# Side-chain substitutions in a nanobody against ferredoxin–NAD(+) reductase

The site on *Crenothrix polyspora* ferredoxin–NAD(+) reductase posed a problem of mixed chemistry. Its helices and loops placed aliphatic and aromatic side chains beside carboxylates and amides, so a binder had to cover nonpolar surface without stranding polar groups away from water. All structures and outcomes described here were computed, not measured.

Target sequence: MLLVGTGTGLAPLVGIIYDALQQNHTGPIHLFHGSRDIDGLYLMNEMRELAVTVDNFYYTPCLSGENTATDLITGRAHDVAFAATPTLKGWRVYLCGHPEMVQQTQKKAYLKGASLSDIYTDAFHVNLPTVNVVSSNAF

Starting nanobody sequence: EVQLVESGGGLVQTGDSLRLSCAASGSVIGNNYVAWFRQAPGKQRELVARVNTRDIPDYADFAKVRFTISRDTAKQTVYLQMSSLRPEDTAVYYCAVLYDRVLYWGQGTQVTVSS

Co-folded model of the target and the binder:
Amino acid sequence: MLLVGTGTGLAPLVGIIYDALQQNHTGPIHLFHGSRDIDGLYLMNEMRELAVTVDNFYYTPCLSGENTATDLITGRAHDVAFAATPTLKGWRVYLCGHPEMVQQTQKKAYLKGASLSDIYTDAFHVNLPTVNVVSSNAF
Amino acid sequence: EVQLVESGGGLVQTGDSLRLSCAASGSVIGNNYVAWFRQAPGKQRELVARVNTRDIPDYADFAKVRFTISRDTAKQTVYLQMSSLRPEDTAVYYCAVLYDRVLYWGQGTQVTVSS
Repeated sequence: MLLVGTGTGLAPLVGIIYDALQQNHTGPIHLFHGSRDIDGLYLMNEMRELAVTVDNFYYTPCLSGENTATDLITGRAHDVAFAATPTLKGWRVYLCGHPEMVQQTQKKAYLKGASLSDIYTDAFHVNLPTVNVVSSNAF
Repeated sequence: EVQLVESGGGLVQTGDSLRLSCAASGSVIGNNYVAWFRQAPGKQRELVARVNTRDIPDYADFAKVRFTISRDTAKQTVYLQMSSLRPEDTAVYYCAVLYDRVLYWGQGTQVTVSS
């Protein structure tokens, strides 16, 4: 499972992670969470403790803006995720956050081998109707 | 409510062995993620050993040869067998269990290794 979230898009992804762990998912679970600044990386201590306790859960917090922190990766969460995952063949992909991140990441995940039926998206769309047809399942 | 109580800590000498126990107040030790952590004075808490839901253990590099994690589901207890102890192993040792979406922690047991 690959999970990429920006801002408050972490919250639904945390729920998906706990559901997978309760169902005894044994494959890798990689969470990338991005924010412009450090204040947006909420639940960082909880996710770090979970990643150390659970042997198949991996957590990478990312800063896309100014980063003077010593132990945080500089970059956008989806860029860091794709650098870490050379192929997504056979992976489930969960994307939650800003619409541009979700759209770009969905396209690149498909190009990296993920099936369209295995890509799940929840973008921060405004109340306006959208005609974007994406082959994804809501979570 | 799940409570975890560590015991078996104390003052020992370099080269000694020590067995830590973590008793759970409920039926939570079997088929859950369990781990031992330690925190030395002035340092961040670090993983010592963990066991996944299939009883496969994993160890920090410093623990791989000298320490053994195990669990007894009948007693609802997690163990850490420590051998060849060194002054660098001086820390408060904590057990943790992931149960029902919550990571539970014990209050810790002090291990002090004198030279």

Numbering is sequential along each chain rather than by an antibody scheme, and residues are the binder's unless marked as the target's. Initially, the framework met target Glu49 and Val52, CDR1 and CDR2 reached the loops around target Asn24 and Asp55, and CDR3 spanned target Tyr18 and Leu50. Each variant was built on and compared with the template, the best design up to that point.

1. With Arg101→Gln and Leu103→Phe in place, the binder was predicted to fall far short of the template. In CDR3, Arg101 had lain against target Tyr18 and formed a salt bridge with target Asp19, while Leu103 had covered target Glu49 and Thr53. The variant could not be placed reliably, leaving each substitution's role unresolved.

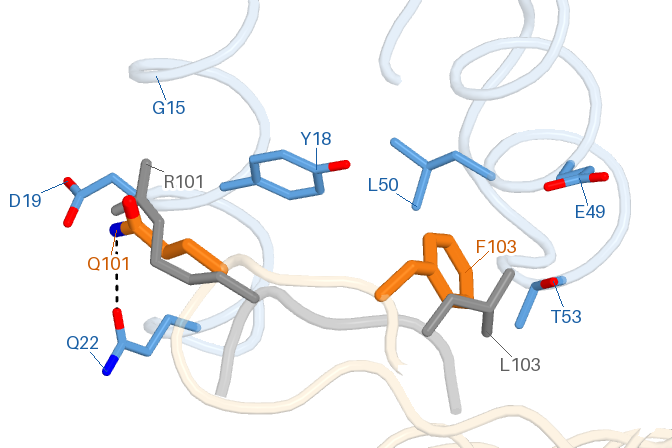
Arg101→Gln and Leu103→Phe near target Tyr18, Asp19, Glu49 and Thr53, with old side chains gray, new ones orange and target residues blue. In every panel, a dashed line is a polar contact in that particular model; the discussion ignores those that don't recur across predictions.

2. Following Thr53→His and Asp100→Gly, the modelled complex was about as stable as before, and the template was retained. In CDR2, His53 replaced a hydrogen bond to target Asn24 with packing. In CDR3, Asp100 had only grazed target Gln22, whereas the Gly100 backbone hydrogen-bonded to it. Leu98 also gained contact with target Tyr18, so gains and losses may have cancelled.

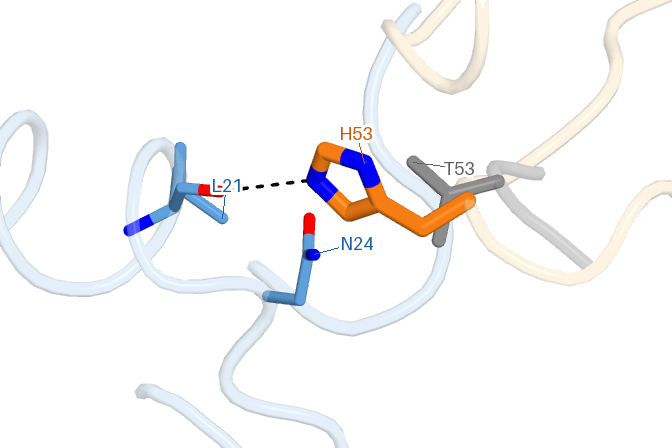
Thr53→His beside target Leu21 and Asn24.

3. Swapped into the template, Leu98→Val and Asp100→Gly boosted predicted binding, and both were carried forward. Leu98 had rested on target Leu50, whereas the shorter, branched valine met target Tyr18. Gly100 only brushed target Tyr18 and Gln22, and Arg54 lost its packing against target Thr26. Smaller side chains and one fewer negative charge may have helped CDR3 settle on this acidic site.

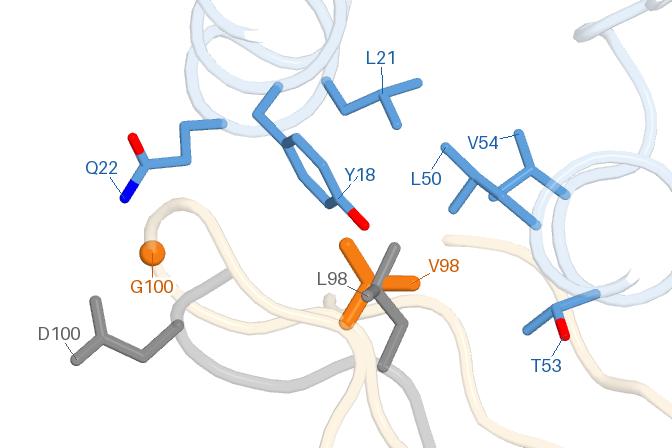
Leu98→Val and Asp100→Gly near target Tyr18, Gln22 and Leu50.

4. The binder bearing Thr53→Leu and Arg101→Asn was predicted to engage the target less tightly than the template did. Leu53 touched target Asn24 without threonine's hydrogen bond. Asn101 stayed against target Tyr18 but lost contact with target Gly15 and the salt bridge to target Asp19. Asn52 also stopped packing against target Asp55. New contacts from Tyr33 to target Thr53 and Asp55 apparently did not compensate.

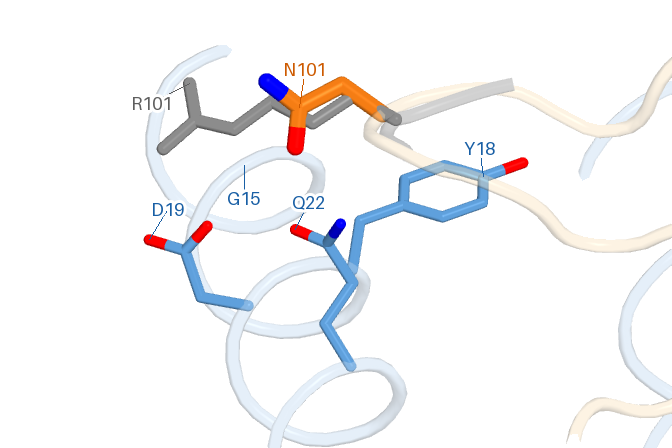
Arg101→Asn near target Gly15, Tyr18 and Asp19.

5. With Tyr33→His and Thr53→His in place, the binder outperformed the template in the prediction and replaced it. In CDR1, Tyr33 had contacted target Leu21 and Val54 and hydrogen-bonded to target Asn56; His33 kept only the contact with target Val54. His53 exchanged threonine's hydrogen bond for packing against target Asn24 and Thr26, while Asn31 gained a hydrogen bond to target Asn24. The two histidines may together have fitted the target's loops better.

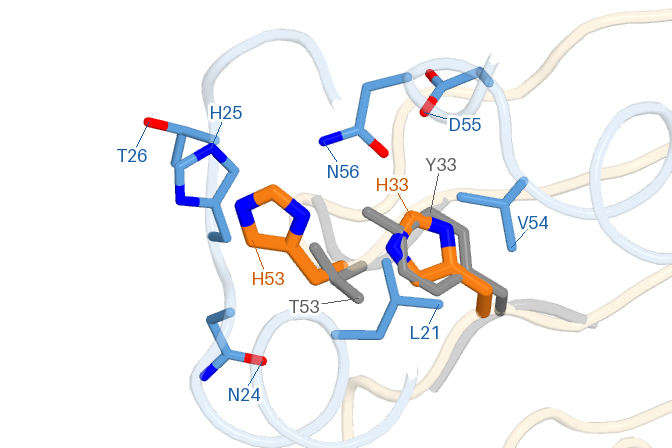
Tyr33→His and Thr53→His near target Asn24, Thr26, Val54 and Asn56.

6. Following Val98→Leu and Tyr99→Lys, the modelled complex was far less stable. Residue 98 shifted from target Tyr18 back to target Leu50, and Lys99 lost tyrosine's faint contact with target Gln22. Arg50 gained a hydrogen bond to the backbone of target Ala51, but Asn31, Arg101 and Trp105 lost contacts with target Asn24, Gly15 and Glu49, respectively. Such scattered losses suggested a shift of the whole interface.

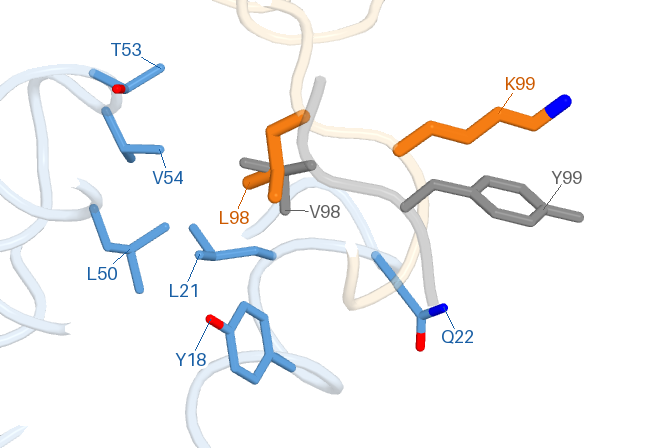
Val98→Leu and Tyr99→Lys near target Tyr18, Gln22 and Leu50.

7. Introduced into the template, Asn52→Tyr and Val102→Ile severely impaired predicted binding. Asn52 had both hydrogen-bonded to and packed against target Asp55, whereas Val102 had scarcely reached target Tyr18. No dependable arrangement emerged for the variant. A bulky ring may have been a poor replacement for the compact amide, although its effect was not isolated.

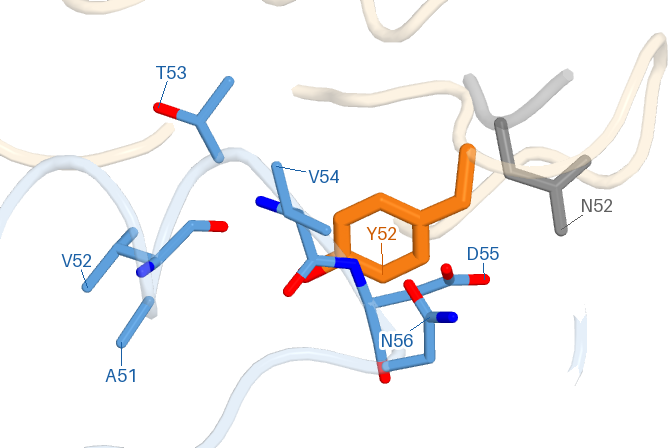
Asn52→Tyr, overlaid on the template's pose, near target Val54, Asp55 and Asn56.

8. The binder bearing Val98→Tyr and Arg101→Thr was expected to hold the target far less tightly than the template did. Both original residues had leaned on target Tyr18, and Arg101 had also contacted target Gly15 and paired with target Asp19. The variant's position was uncertain, so crowding at residue 98 and insufficient reach at residue 101 remained conjectures.

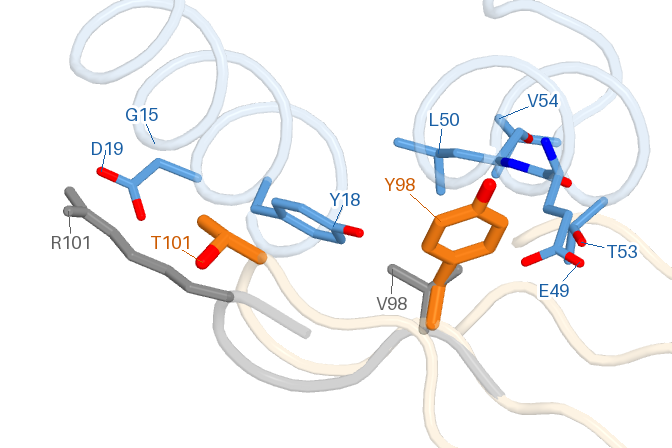
Val98→Tyr and Arg101→Thr, overlaid on the template's pose, near target Tyr18, Asp19 and Leu50.

9. With His53→Leu and Tyr99→Gln in place, the binder was predicted to underperform the template. His53 had covered target Asn24 and Thr26, but leucine reached only the former. Residue 99 remained marginal at target Gln22. Asn31 lost its hydrogen bond to target Asn24, and Arg101 its packing against target Tyr18. An aliphatic side chain may have suited the polar target loop less well than imidazole.

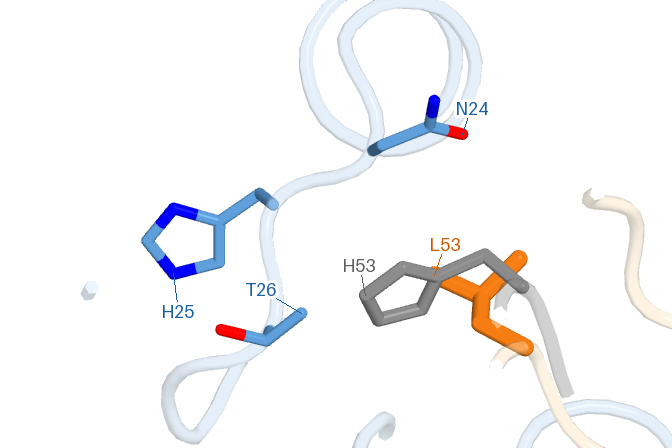
His53→Leu beside target Asn24, His25 and Thr26.

10. Following Arg101→Tyr and Val102→Lys, the modelled complex was more stable, and this variant became the template. Tyr101 preserved the contacts with target Gly15 and Tyr18, and replaced the salt bridge to target Asp19 with packing and a hydrogen bond. Lys102, like valine, only skimmed target Tyr18. The contacts pointed to tyrosine's combination of ring and hydroxyl, although lysine could have contributed by preserving the loop's positive charge.

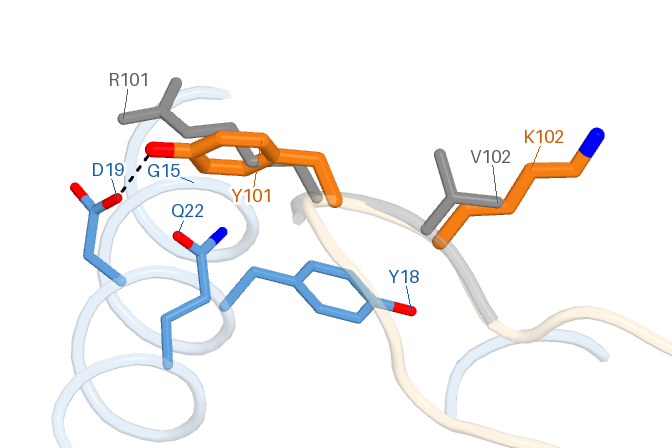
Arg101→Tyr and Val102→Lys near target Gly15, Tyr18 and Asp19.

11. Swapped into the template, Arg54→Tyr and Gly100→Leu weakened predicted binding. Tyr54 packed against target Thr26, which arginine had hardly reached. However, Leu100 lost glycine's backbone hydrogen bond to target Gln22 and only grazed the target, while Asn31 lost its bond to target Asn24. Glycine may have permitted a backbone shape that leucine disfavored.

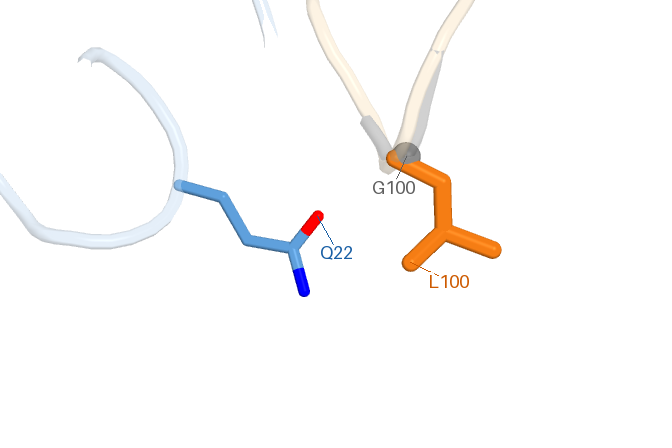
Gly100→Leu beside target Gln22.

12. The binder bearing Arg54→Gly and Tyr101→Gln was predicted to engage the target about as tightly as the template, which was retained. Gly54 gave up only a slight contact with target Thr26. Gln101 lost the ring's packing but kept a hydrogen bond to target Asp19, while Gly100 lost its bond to target Gln22. The contacts did not fully explain this tolerance, though the surviving bond may have helped.

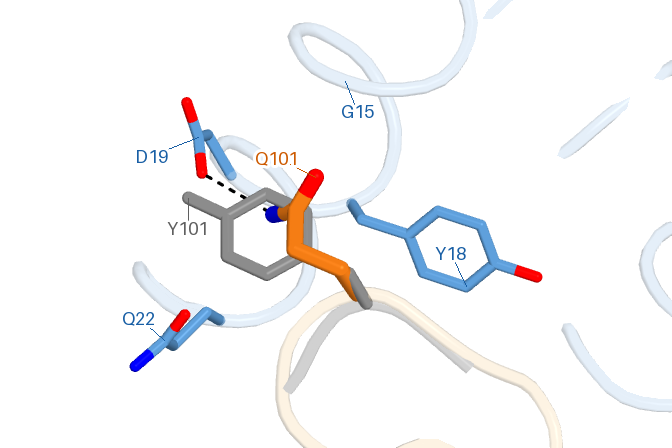
Tyr101→Gln near target Gly15, Tyr18 and Asp19.

13. With Arg50→Gln and Leu103→Phe in place, the binder fell far below the template in the prediction. Arg50 in CDR2 had hydrogen-bonded to the backbone of target Val52 and lain against target Asp55, and Leu103 had covered target Glu49 and Thr53. New contacts could not be assigned reliably. Phe103 was shared with variant 1, suggesting, without proving, that its ring fitted poorly.

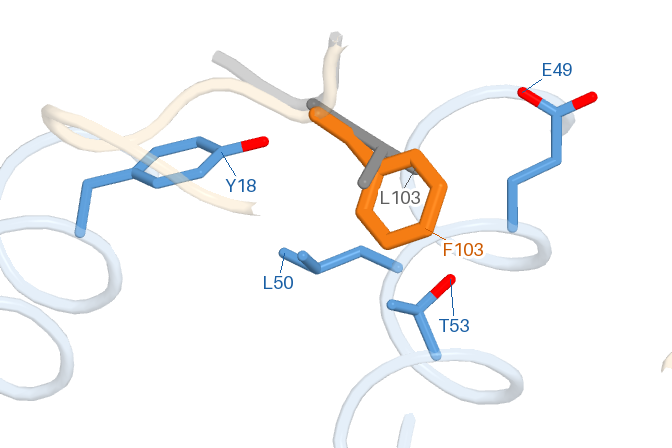
Leu103→Phe, overlaid on the template's pose, near target Glu49 and Thr53.

14. Following Arg50→Trp and Tyr101→Glu, the computed complex was far less stable and had no well-defined geometry. The substitutions removed hydrogen-bond donors to the backbone of target Val52 and to target Asp19, respectively. Glu101 may have been repelled by target Asp19, while Trp50 put a bulky, neutral ring where a cation had adjoined target Asp55.

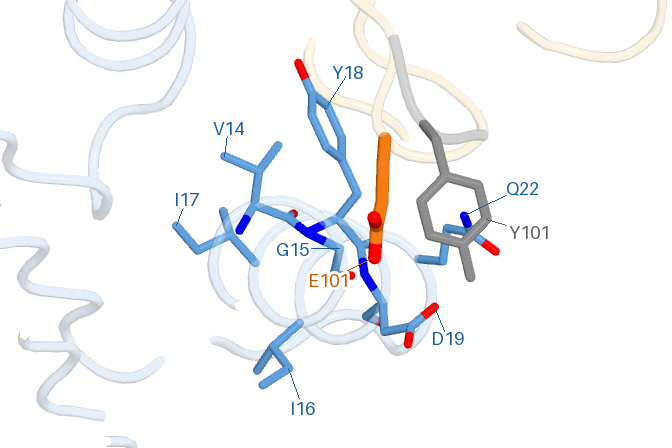
Tyr101→Glu, overlaid on the template's pose, near target Gly15, Tyr18 and Asp19.

15. Introduced into the template, Val98→Tyr and Lys102→Arg sharply reduced predicted binding. Val98 had nestled against target Tyr18 and Leu50, while Lys102 had been peripheral. As with variant 8, which also carried Tyr98, no trustworthy placement was found. Because Arg102 conserved the charge, excess bulk at position 98 seemed the likelier cause.

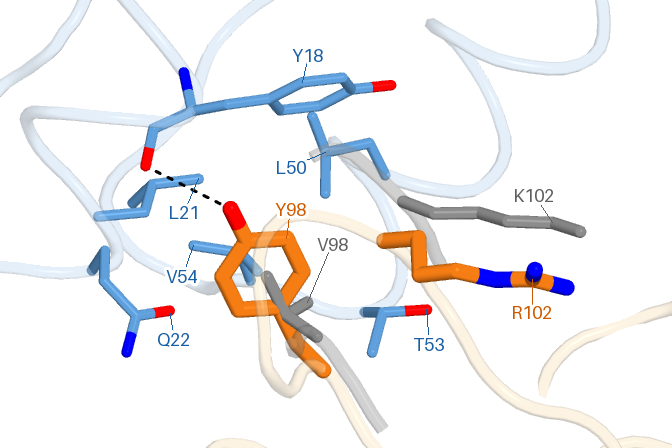
Val98→Tyr and Lys102→Arg near target Tyr18 and Leu50.

16. The binder bearing Gly100→Asn and Tyr101→Arg was expected to engage the target less tightly than the template did. Asn100 lost the backbone hydrogen bond to target Gln22 and made no lasting contact. Arg101 restored the salt bridge to target Asp19 and still met target Tyr18, but lacked tyrosine's packing against target Gly15 and Asp19. The charge pair apparently did not offset these losses.

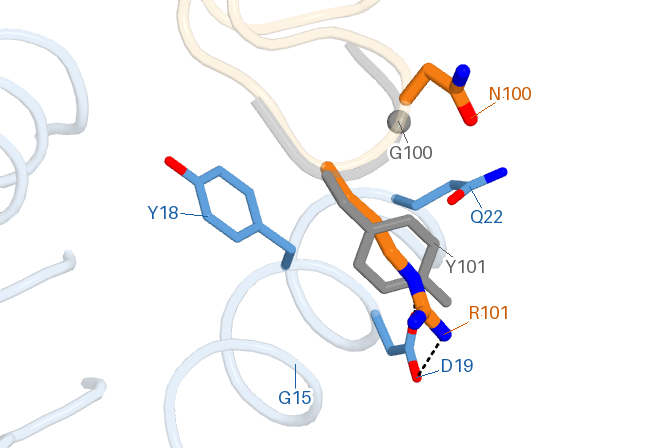
Gly100→Asn and Tyr101→Arg near target Tyr18, Asp19 and Gln22.

Variant 10 was the best design overall, with a confidently modelled interface and far better predicted binding than the starting nanobody. It carried Tyr33→His, Thr53→His, Leu98→Val, Asp100→Gly, Arg101→Tyr and Val102→Lys.

Final sequence: EVQLVESGGGLVQTGDSLRLSCAASGSVIGNNHVAWFRQAPGKQRELVARVNHRDIPDYADFAKVRFTISRDTAKQTVYLQMSSLRPEDTAVYYCAVVYGYKLYWGQGTQVTVSS

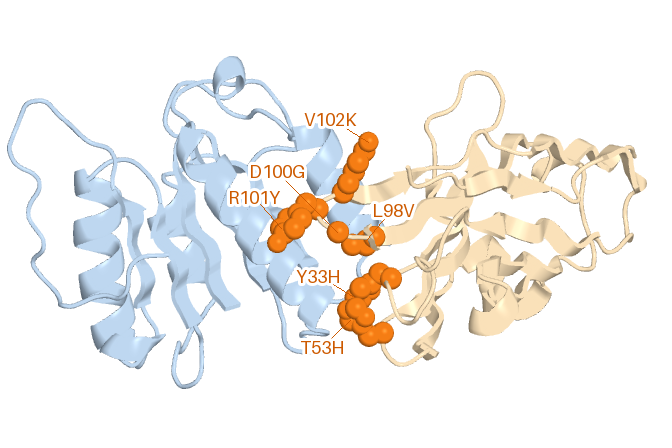
The final complex, with the target pale blue, the binder pale orange and side chains that differ from the start as orange spheres.

Since substitutions came in pairs, preferences at single positions remained inferences. In CDR3, the predictions favored a compact Val98 against target Tyr18 and Leu50, a flexible Gly100 beside target Gln22, and Leu103 over target Glu49 and Thr53. At position 101 they favored a hydrogen-bond donor able to reach target Asp19, with tyrosine adding packing and glutamine tolerated in one pairing. Elsewhere they favored histidines at 33 and 53, facing target Val54 and Asn24, and retention of Arg50 and Asn52 around target Asp55.

Several supporting residues were never varied. Asn31 hydrogen-bonded to target Asn24, Phe37 and Leu47 covered target Val52, and Arg45 and Trp105 engaged target Glu49. The predictions disfavored variants with large aromatic rings at 50, 52, 98 or 103, leucine at 53, leucine or asparagine in place of Gly100, or a short or acidic side chain at 101.